Q: What surface of the target does the binder cover?

A: The target is a Nudix hydrolase domain-containing protein from Betaproteobacteria. The binder, a 72-residue minibinder with two helices, covers aromatic side chains on its strands, charged patches nearby and its C-terminal tail. All structures here are computed, and every verdict on binding is a prediction from the modelled interface, not a measurement.

Q: The target sequence is: MNHRISAGVLVINQDKILLVNHKKPGHYDFWVAPGGGVLGTEDIESAAIREAKEETGLTVDSLKLAYIEEFYKPNVRECKFWFCTNSSNGELHIEQKSAKRESITDVQFVSRSKLNDLTVFPSVVADQLWDDIEKDLLSPKYLGIREMQFY

The starting binder is: QIRLAELKNVTKAQLEALIMEFLFLRDDLRRLDPDGDEAEREAIEAQIEYLEELVTRGIKMERERRRRRRQQ

Here is the predicted structure of the unmutated complex.
């Protein structure tokens, strides 16, 4: 069994959330909160901070664990940690390094009111996140496990 | 396992899992040793290409579902 750990961060500014656009014309257009795999021996929170900087240009701090979810397929299990923060600094930009090229076309703070018009991940962003923030994210929520059903 | 292309309505949960795997495999490919096993690289590339087709279909279905809801 190959075990994967990944981390992302839900960066909030008032009623807006930081999202990264993945777009290939004629194929797909979706938005996802910044995140990626945990590397080497870094801790999970450090991975979320690093991914936010790499994908959006922003430095984030004061992270609070908000959600944990899992995915599996034959011989693979992934555990993903979502942190939340309203503390960010810097200017938005897309790094043009070869590792992040082609699919990331935009980064924005997107208004809560527009989320239902977009394809957005994680799904909590267009759903329970805003109620949970109103309740101060008092404890992290385990969102369960889902099978990756593809072949 | 059920092929995603055979479903009439892709659920939001199914699409989310598909997107997460698509993004993971692209990261996995990027981290492969450039001097490593060529067959392994080609297998992952084929999986990414197949998943891209499913992602494209799933996104179009989600957009159409949103459009229908707004017209009601």
């Amino acid at each position: 069994m190959n075990h994967r750990i990944s981390a992302g961060v839900l960066v909030i500014n008032q009623d807006k959330i930081l999202l990264v656009n993945h777009k290939k014309p004629g194929h797909y257009d979706f938005w996802v909160a910044p995140g990626g795999g945990v590397l080497g021996t870094e801790d999970i929170e450090s991975a979320a901070i690093r991914e936010a900087k790499e994908e959006t240009g922003l430095t984030v701090d004061s992270l609070k664990l908000a959600y944990i979810e899992e995915f599996y397929k034959p011989n693979v299990r992934e555990c993903k940690f979502w942190f939340c923060t309203n503390s960010s600094n810097g200017e938005l930009h897309i790094e043009q390094k070869s590792a992040k090229r082609e699919s990331i076309t935009d980064v924005q703070f997107v208004s809560r009111s527009k989320l239902n018009d977009l394809t957005v991940f994680p799904s909590v962003v267009a759903d329970q996140l805003w109620d949970d923030i109103e309740k101060d994210l008092l404890s992290p929520k385990y969102l369960g496990i889902r099978e990756m059903q593809f072949y | 396992q059920i092929r995603l292309a055979e479903l009439k309505n892709v659920t939001k949960a199914q699409l989310e899992a598909l997107i997460m795997e698509f993004l993971f495999l692209r990261d996995d490919l990027r981290r492969l040793d450039p001097d490593g096993d060529e067959a392994e690289r080609e297998a992952i590339e084929a999986q990414i290409e197949y998943l891209e087709e499913l992602v494209t279909r799933g996104i179009k279905m989600e957009r159409e579902r949103r459009r229908r809801r707004r017209q009601q």

Each mutant is compared with the best design so far, the incumbent. What happens with the binder replacements E6L, K12L, A17G and L18I?

A: Predicted affinity holds steady, so the starting design stays. Binder I18 rests on target F150 as the leucine does. The other new residues only graze the target, and glycine gives up alanine's packing against target F71.

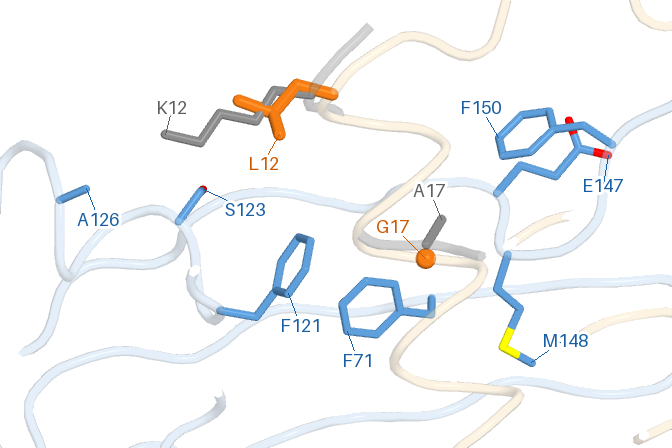
A17G and K12L near target F71 and F121, with old side chains gray, new ones orange and target residues blue. Here and below, any dashes link polar atoms that lie close in one sampled model; the description keeps to bonds found in a majority of the models.

Q: What about Q1P with F24M?

A: The modelled interaction gets stronger, and this mutant becomes the incumbent. Proline settles against target Y151, which glutamine only brushes. In the first helix, methionine keeps phenylalanine's contact with target R4 and also reaches V76 and E78, perhaps because a flexible chain fits there better than a ring. Either replacement could be responsible.

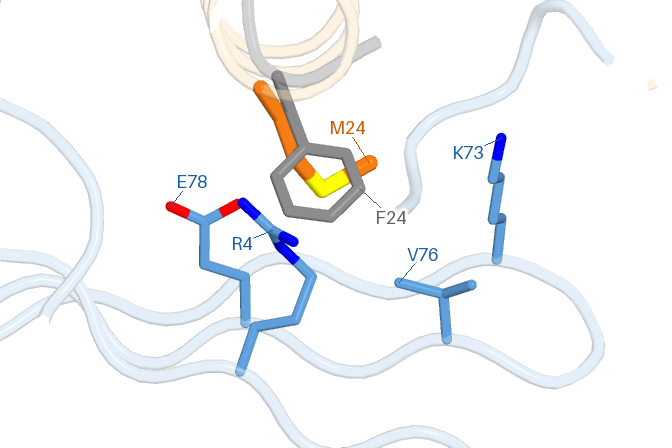
F24M beside target R4, V76 and E78.

Q: And A17D with L23V?

A: Predicted affinity is about level, and neither is kept. Binder D17 forms a salt bridge with target R146 while binder E16 loses its own, so the arginine just changes partners. Valine keeps target F30 and trades V32 for H22.

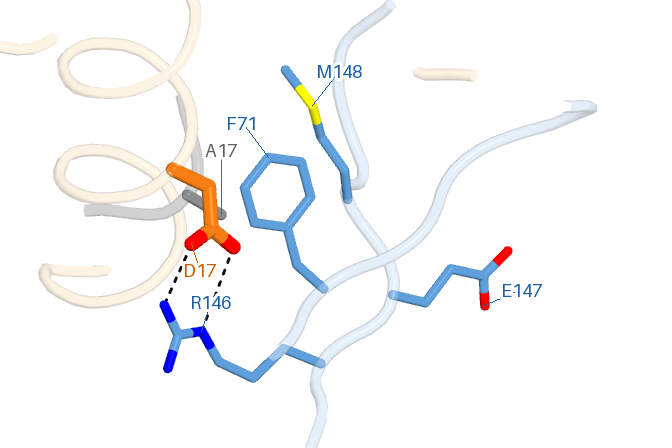
A17D near target F71 and R146.

Q: What do D27P and Q47K do?

A: This mutant is expected to be a far weaker binder and is discarded. Binder D27 hydrogen bonds to the backbone of target G37, whereas proline makes no lasting contact. Lacking an amide hydrogen, it may also distort the first helix. Lysine adds packing on target Y151, but the binder's N-terminal loop loses contacts with the tail.

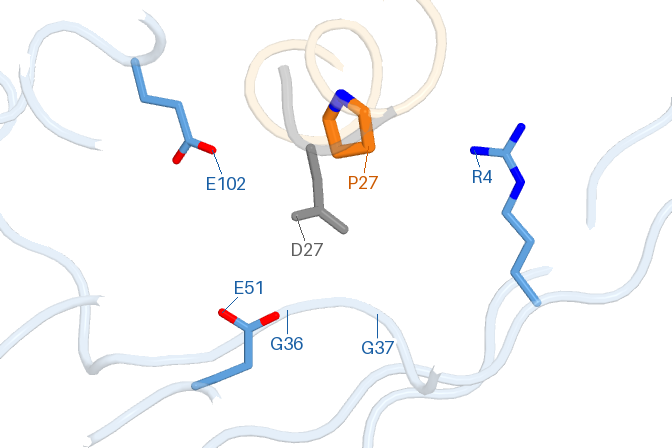
D27P near target G36 and G37.

Q: How do A13W, Q14E, D27T and R31Y fare?

A: Predicted affinity falls, so the incumbent stands. Tryptophan packs against target R146, and threonine keeps the G37 bond. Tyrosine exchanges arginine's salt bridge to target E51 for hydrogen bonds to R50 and E54. Possible costs include position 14's lost hydrogen bond to target Q149 and binder E16's lost bridge to R146.

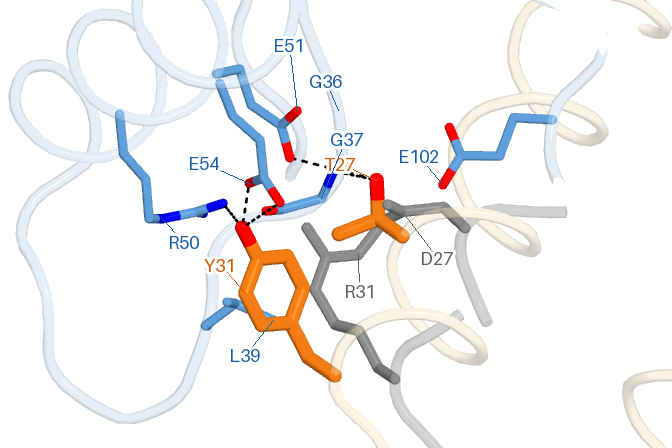
R31Y and D27T among target G37, R50, E51 and E54.

Q: And D27H with T56Y?

A: The mutant is less likely to bind, by the model, and is dropped. Histidine bonds to the backbone of target G35 instead of G37. In the second helix, tyrosine lies against target G26 and H27 but loses threonine's backbone hydrogen bond. The rings may be too bulky to preserve those bonds.

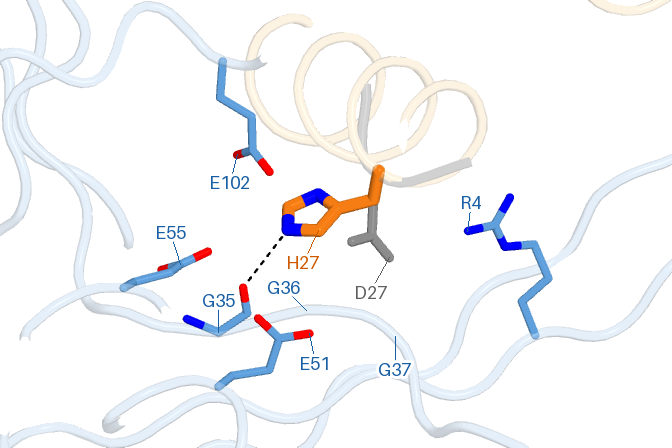
D27H beside target G35, G36 and G37.

Q: What comes of F22N with L23F?

A: The modelled interaction gets weaker, so neither stays. Binder F22 packs against target Y28, and the small, polar asparagine abandons that contact. Phenylalanine at 23 keeps target F30 and V32 and adds H22, which suggests, without proving, that position 22 is the problem.

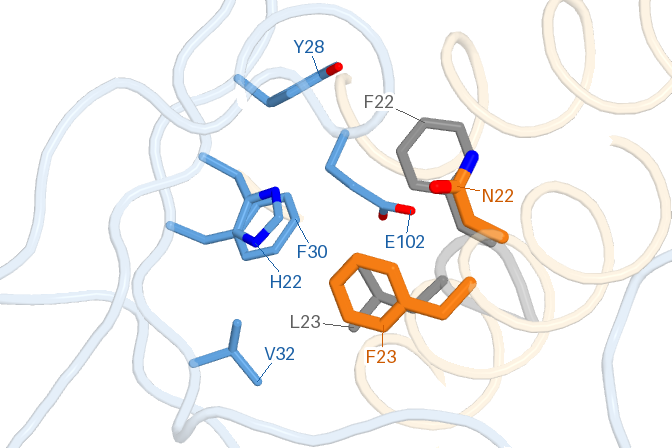
L23F and F22N near target H22, Y28, F30 and V32.

Q: What about P1L, M20I, M24L and R31Y?

A: A weaker binder is expected, and the incumbent remains. Isoleucine keeps target F71, but the leucines largely give up target Y151 and lose V76, the contacts that arrived with P1 and M24. Tyrosine again forfeits the bridge to target E51. The blame cannot be separated.

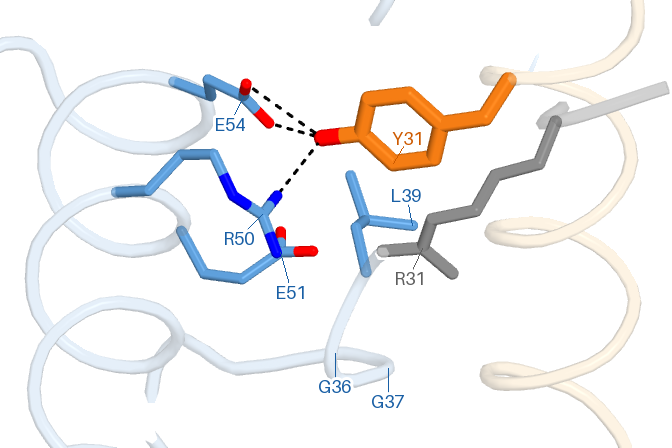
R31Y near target L39, R50, E51 and E54.

Q: And R26L with L51E?

A: Predicted affinity falls, and both are rejected. Leucine at 26 still touches target E102 but cannot replace arginine's hydrogen bonds to Y28 and S103. Glutamate at 51 leaves target F150, plausibly because a charge is a poor partner for that ring's face.

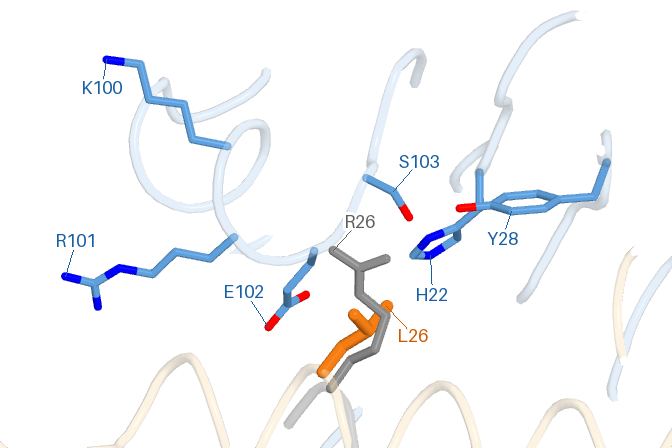
R26L near target Y28, E102 and S103.

Q: How does I2N with L51Y compare?

A: It is about as likely to bind, by the model, and is not adopted. Asparagine loses isoleucine's packing and backbone bond at target Q149, and both positions leave F150. Binder R3 meets target Y151 and binder E21 bridges to R4, which may compensate.

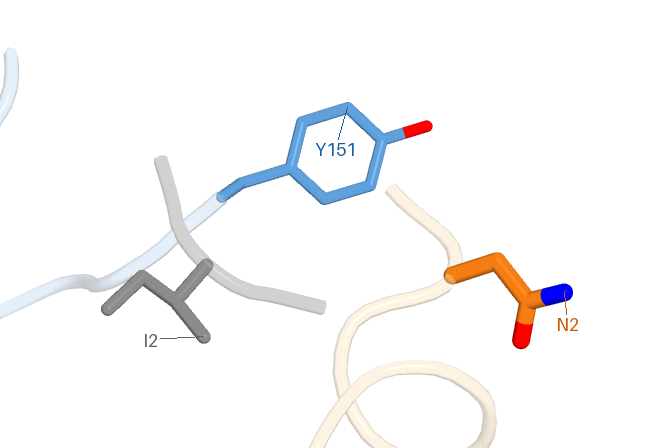
I2N near target Y151, with the old binder laid onto the new pose.

Q: What about Q14E with D28Q?

A: The modelled interaction is essentially unchanged, as is the incumbent. Position 14 loses its hydrogen bond to target Q149, and position 28 its salt bridge to target R4. Binder E21 pairs with that arginine instead, possibly offsetting the loss.

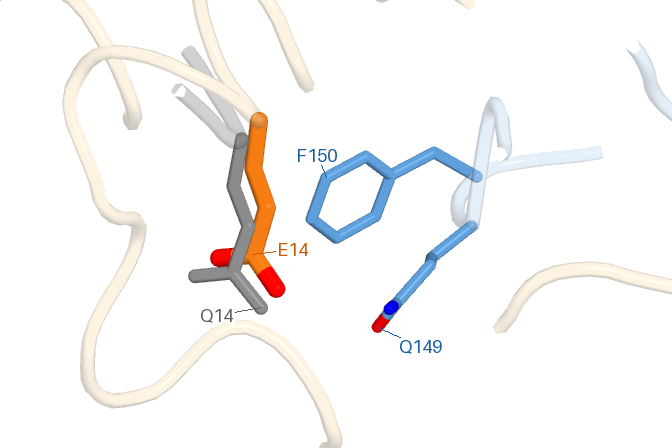
Q14E beside target Q149 and F150.

Q: And R30K with E62D?

A: Predicted affinity barely moves, so neither is retained. Lysine preserves arginine's salt bridges to target E51, E54 and E102. The shorter aspartate loses glutamate's hydrogen bond to target T119, with no evident net cost.

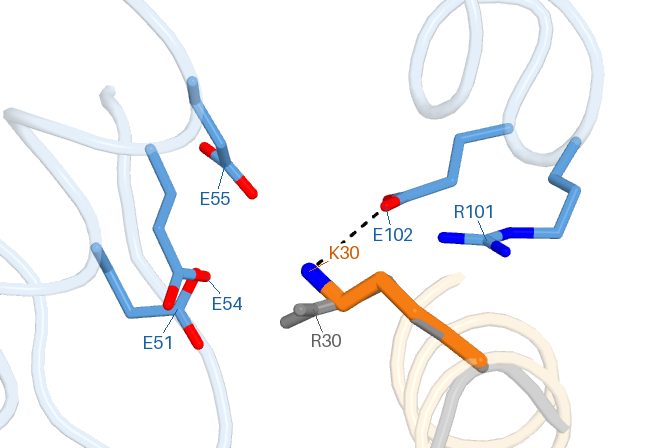
R30K among target E51, E54 and E102.

Q: What happens with L7A, E21D, L54F and T56S?

A: A similarly strong binder is expected, and the incumbent stays. Aspartate keeps the bridge to target K73, and serine keeps the bond to the backbone of target H27, so both preserve the original chemistry. Alanine leaves target F150, while position 54 shifts from that ring to Y151.

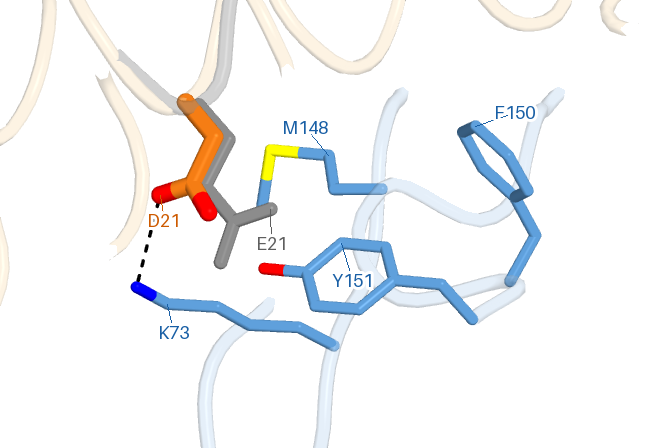
E21D near target K73 and M148.

Q: What about E16D, R26K, R41V and V55I?

A: Predicted affinity rises, making this the incumbent. Aspartate keeps the hydrogen bond to target S123 and the bridge to R146, and no longer sits close to the like charge of target E69. Lysine bonds to the backbone of target R101 instead of Y28 and S103. Isoleucine packs on target F30, where valine meets Y28. Position 41 has no steady contact before or after. Reduced repulsion and altered packing are plausible causes, but no replacement is isolated.

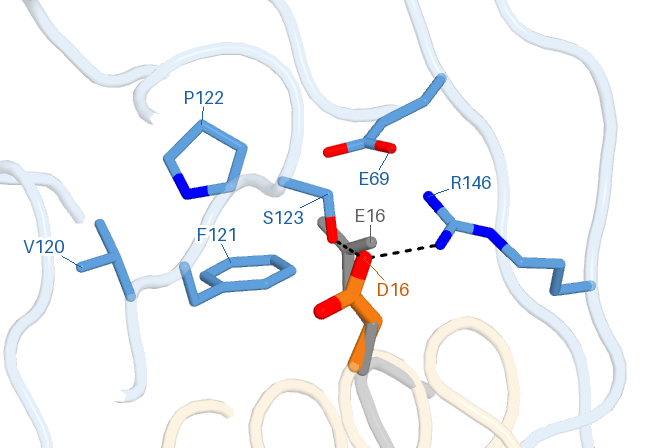
E16D near target E69, F121, S123 and R146.

Q: And K12N, M24E, T56H and R66F?

A: The modelled interaction gets weaker, so none is carried forward. Glutamate bridges to target R4 but sits near the acidic E78 and loses methionine's packing on K73, V76 and M148. Phenylalanine cannot make arginine's hydrogen bonds to the backbone of target N116 and L118. These losses probably outweigh asparagine's packing on target S123 and histidine's added bond to G26.

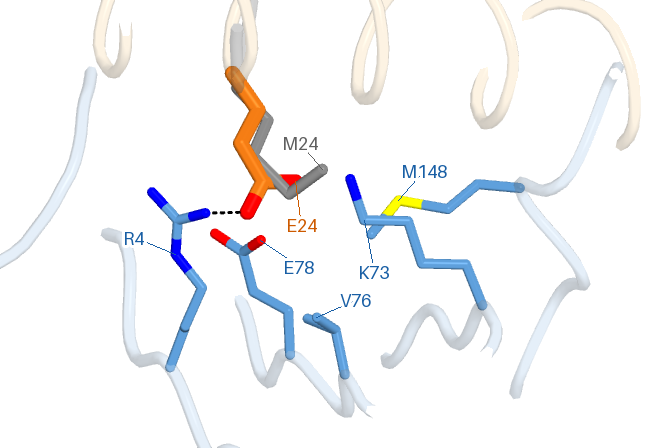
M24E among target R4, K73, V76, E78 and M148.

Q: How do R30Y and T56S fare?

A: Predicted affinity stays roughly the same, and the incumbent holds. Serine again keeps the bond to target H27. Tyrosine loses the bridges to target E51, E54 and E102, though it also ends a repulsion from R50. The contacts do not fully explain why this costs so little.

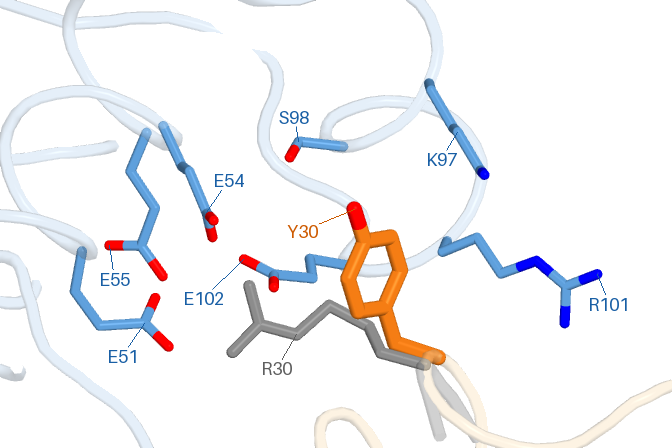
R30Y near target E51, E54, R101 and E102.

Q: What about D28A with R31E?

A: The mutant is no more or less likely to bind, by the model, and is set aside. Alanine loses the bridge to target R4, but binder D27 takes it over. Glutamate still packs on target L39 and removes a positive charge near R4.

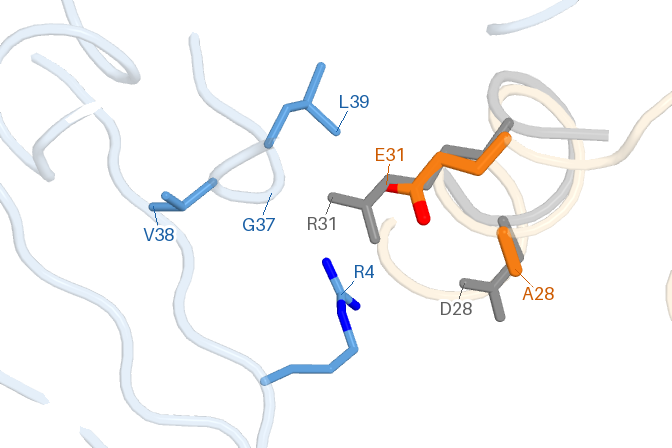
R31E and D28A near target R4 and L39.

Q: And D27Q with P34H?

A: The modelled interaction is comparable, and neither is kept. Glutamine preserves the bond to the backbone of target G37 without placing a negative charge near E51. Histidine, in the connecting loop, loses proline's packing on target R101, which binder D33 now meets through a salt bridge.

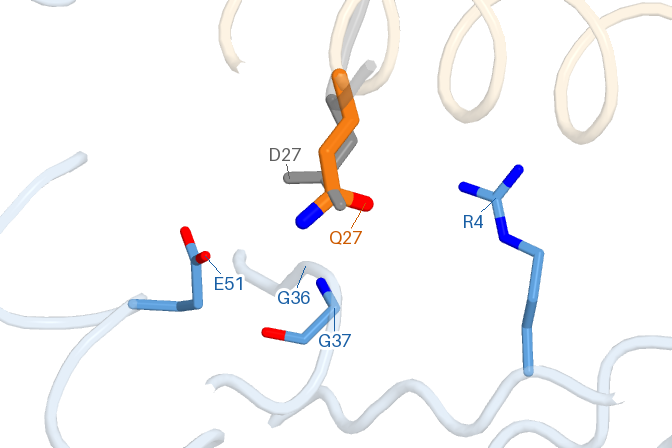
D27Q near target G37 and E51.

Q: What do A13F and L29A do?

A: Predicted affinity shows no clear change, so the incumbent remains. Phenylalanine packs against target R146, which alanine only skims, while position 29 loses its packing and backbone bond with target R101. The changes may cancel.

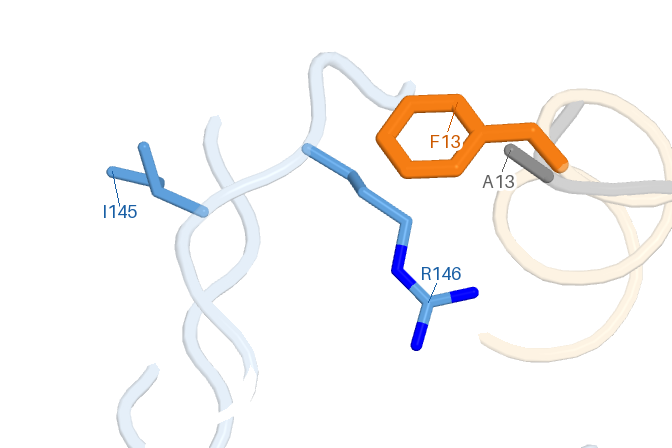
A13F beside target I145 and R146.

Q: Which design is best overall?

A: The one carrying Q1P, F24M, E16D, R26K, R41V and V55I. It has a confidently modelled interface and is expected to be a stronger binder than the start.

Its sequence is: PIRLAELKNVTKAQLDALIMEFLMLKDDLRRLDPDGDEAEVEAIEAQIEYLEELITRGIKMERERRRRRRQQ

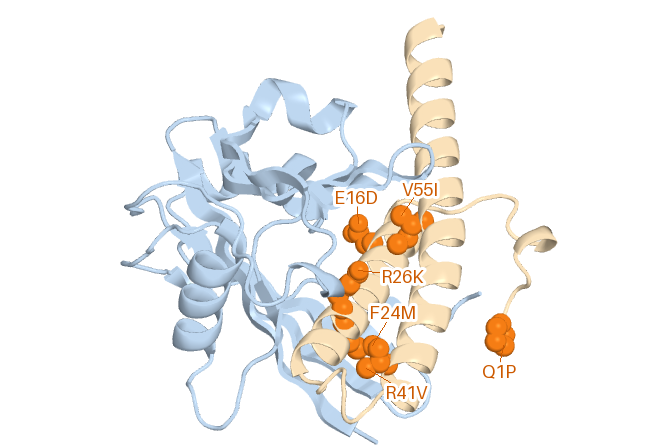
The final complex, with the target pale blue, the binder pale orange and side chains that differ from the start as orange spheres.

Q: What does this target want from a binder?

A: The predictions favor hydrophobic side chains at binder positions 19, 20, 22, 23, 55 and 59, covering target Y28, F30, F71 and F121. They also favor a flexible methionine at 24, between target R4, V76 and E78, and nonpolar packing on the tail's F150 and Y151 from positions such as 1 and 18.

Around that core, they favor acids at binder 16 and 21 for target R146 and K73. Hydrogen bonds to the target backbone come from lysine at 26, aspartate or glutamine at 27, threonine or serine at 56, and arginine at 66. The salt bridges from 28 and 30 appear dispensable.

Above all, the predictions argue against proline at binder 27. A small polar residue at 22, an acid at 24 or 51, leucine at 26, tyrosine at 31 and rings at 56 or 66 also appear only in mutants predicted to be weaker. Each comes with other replacements, so these cautions are inferences.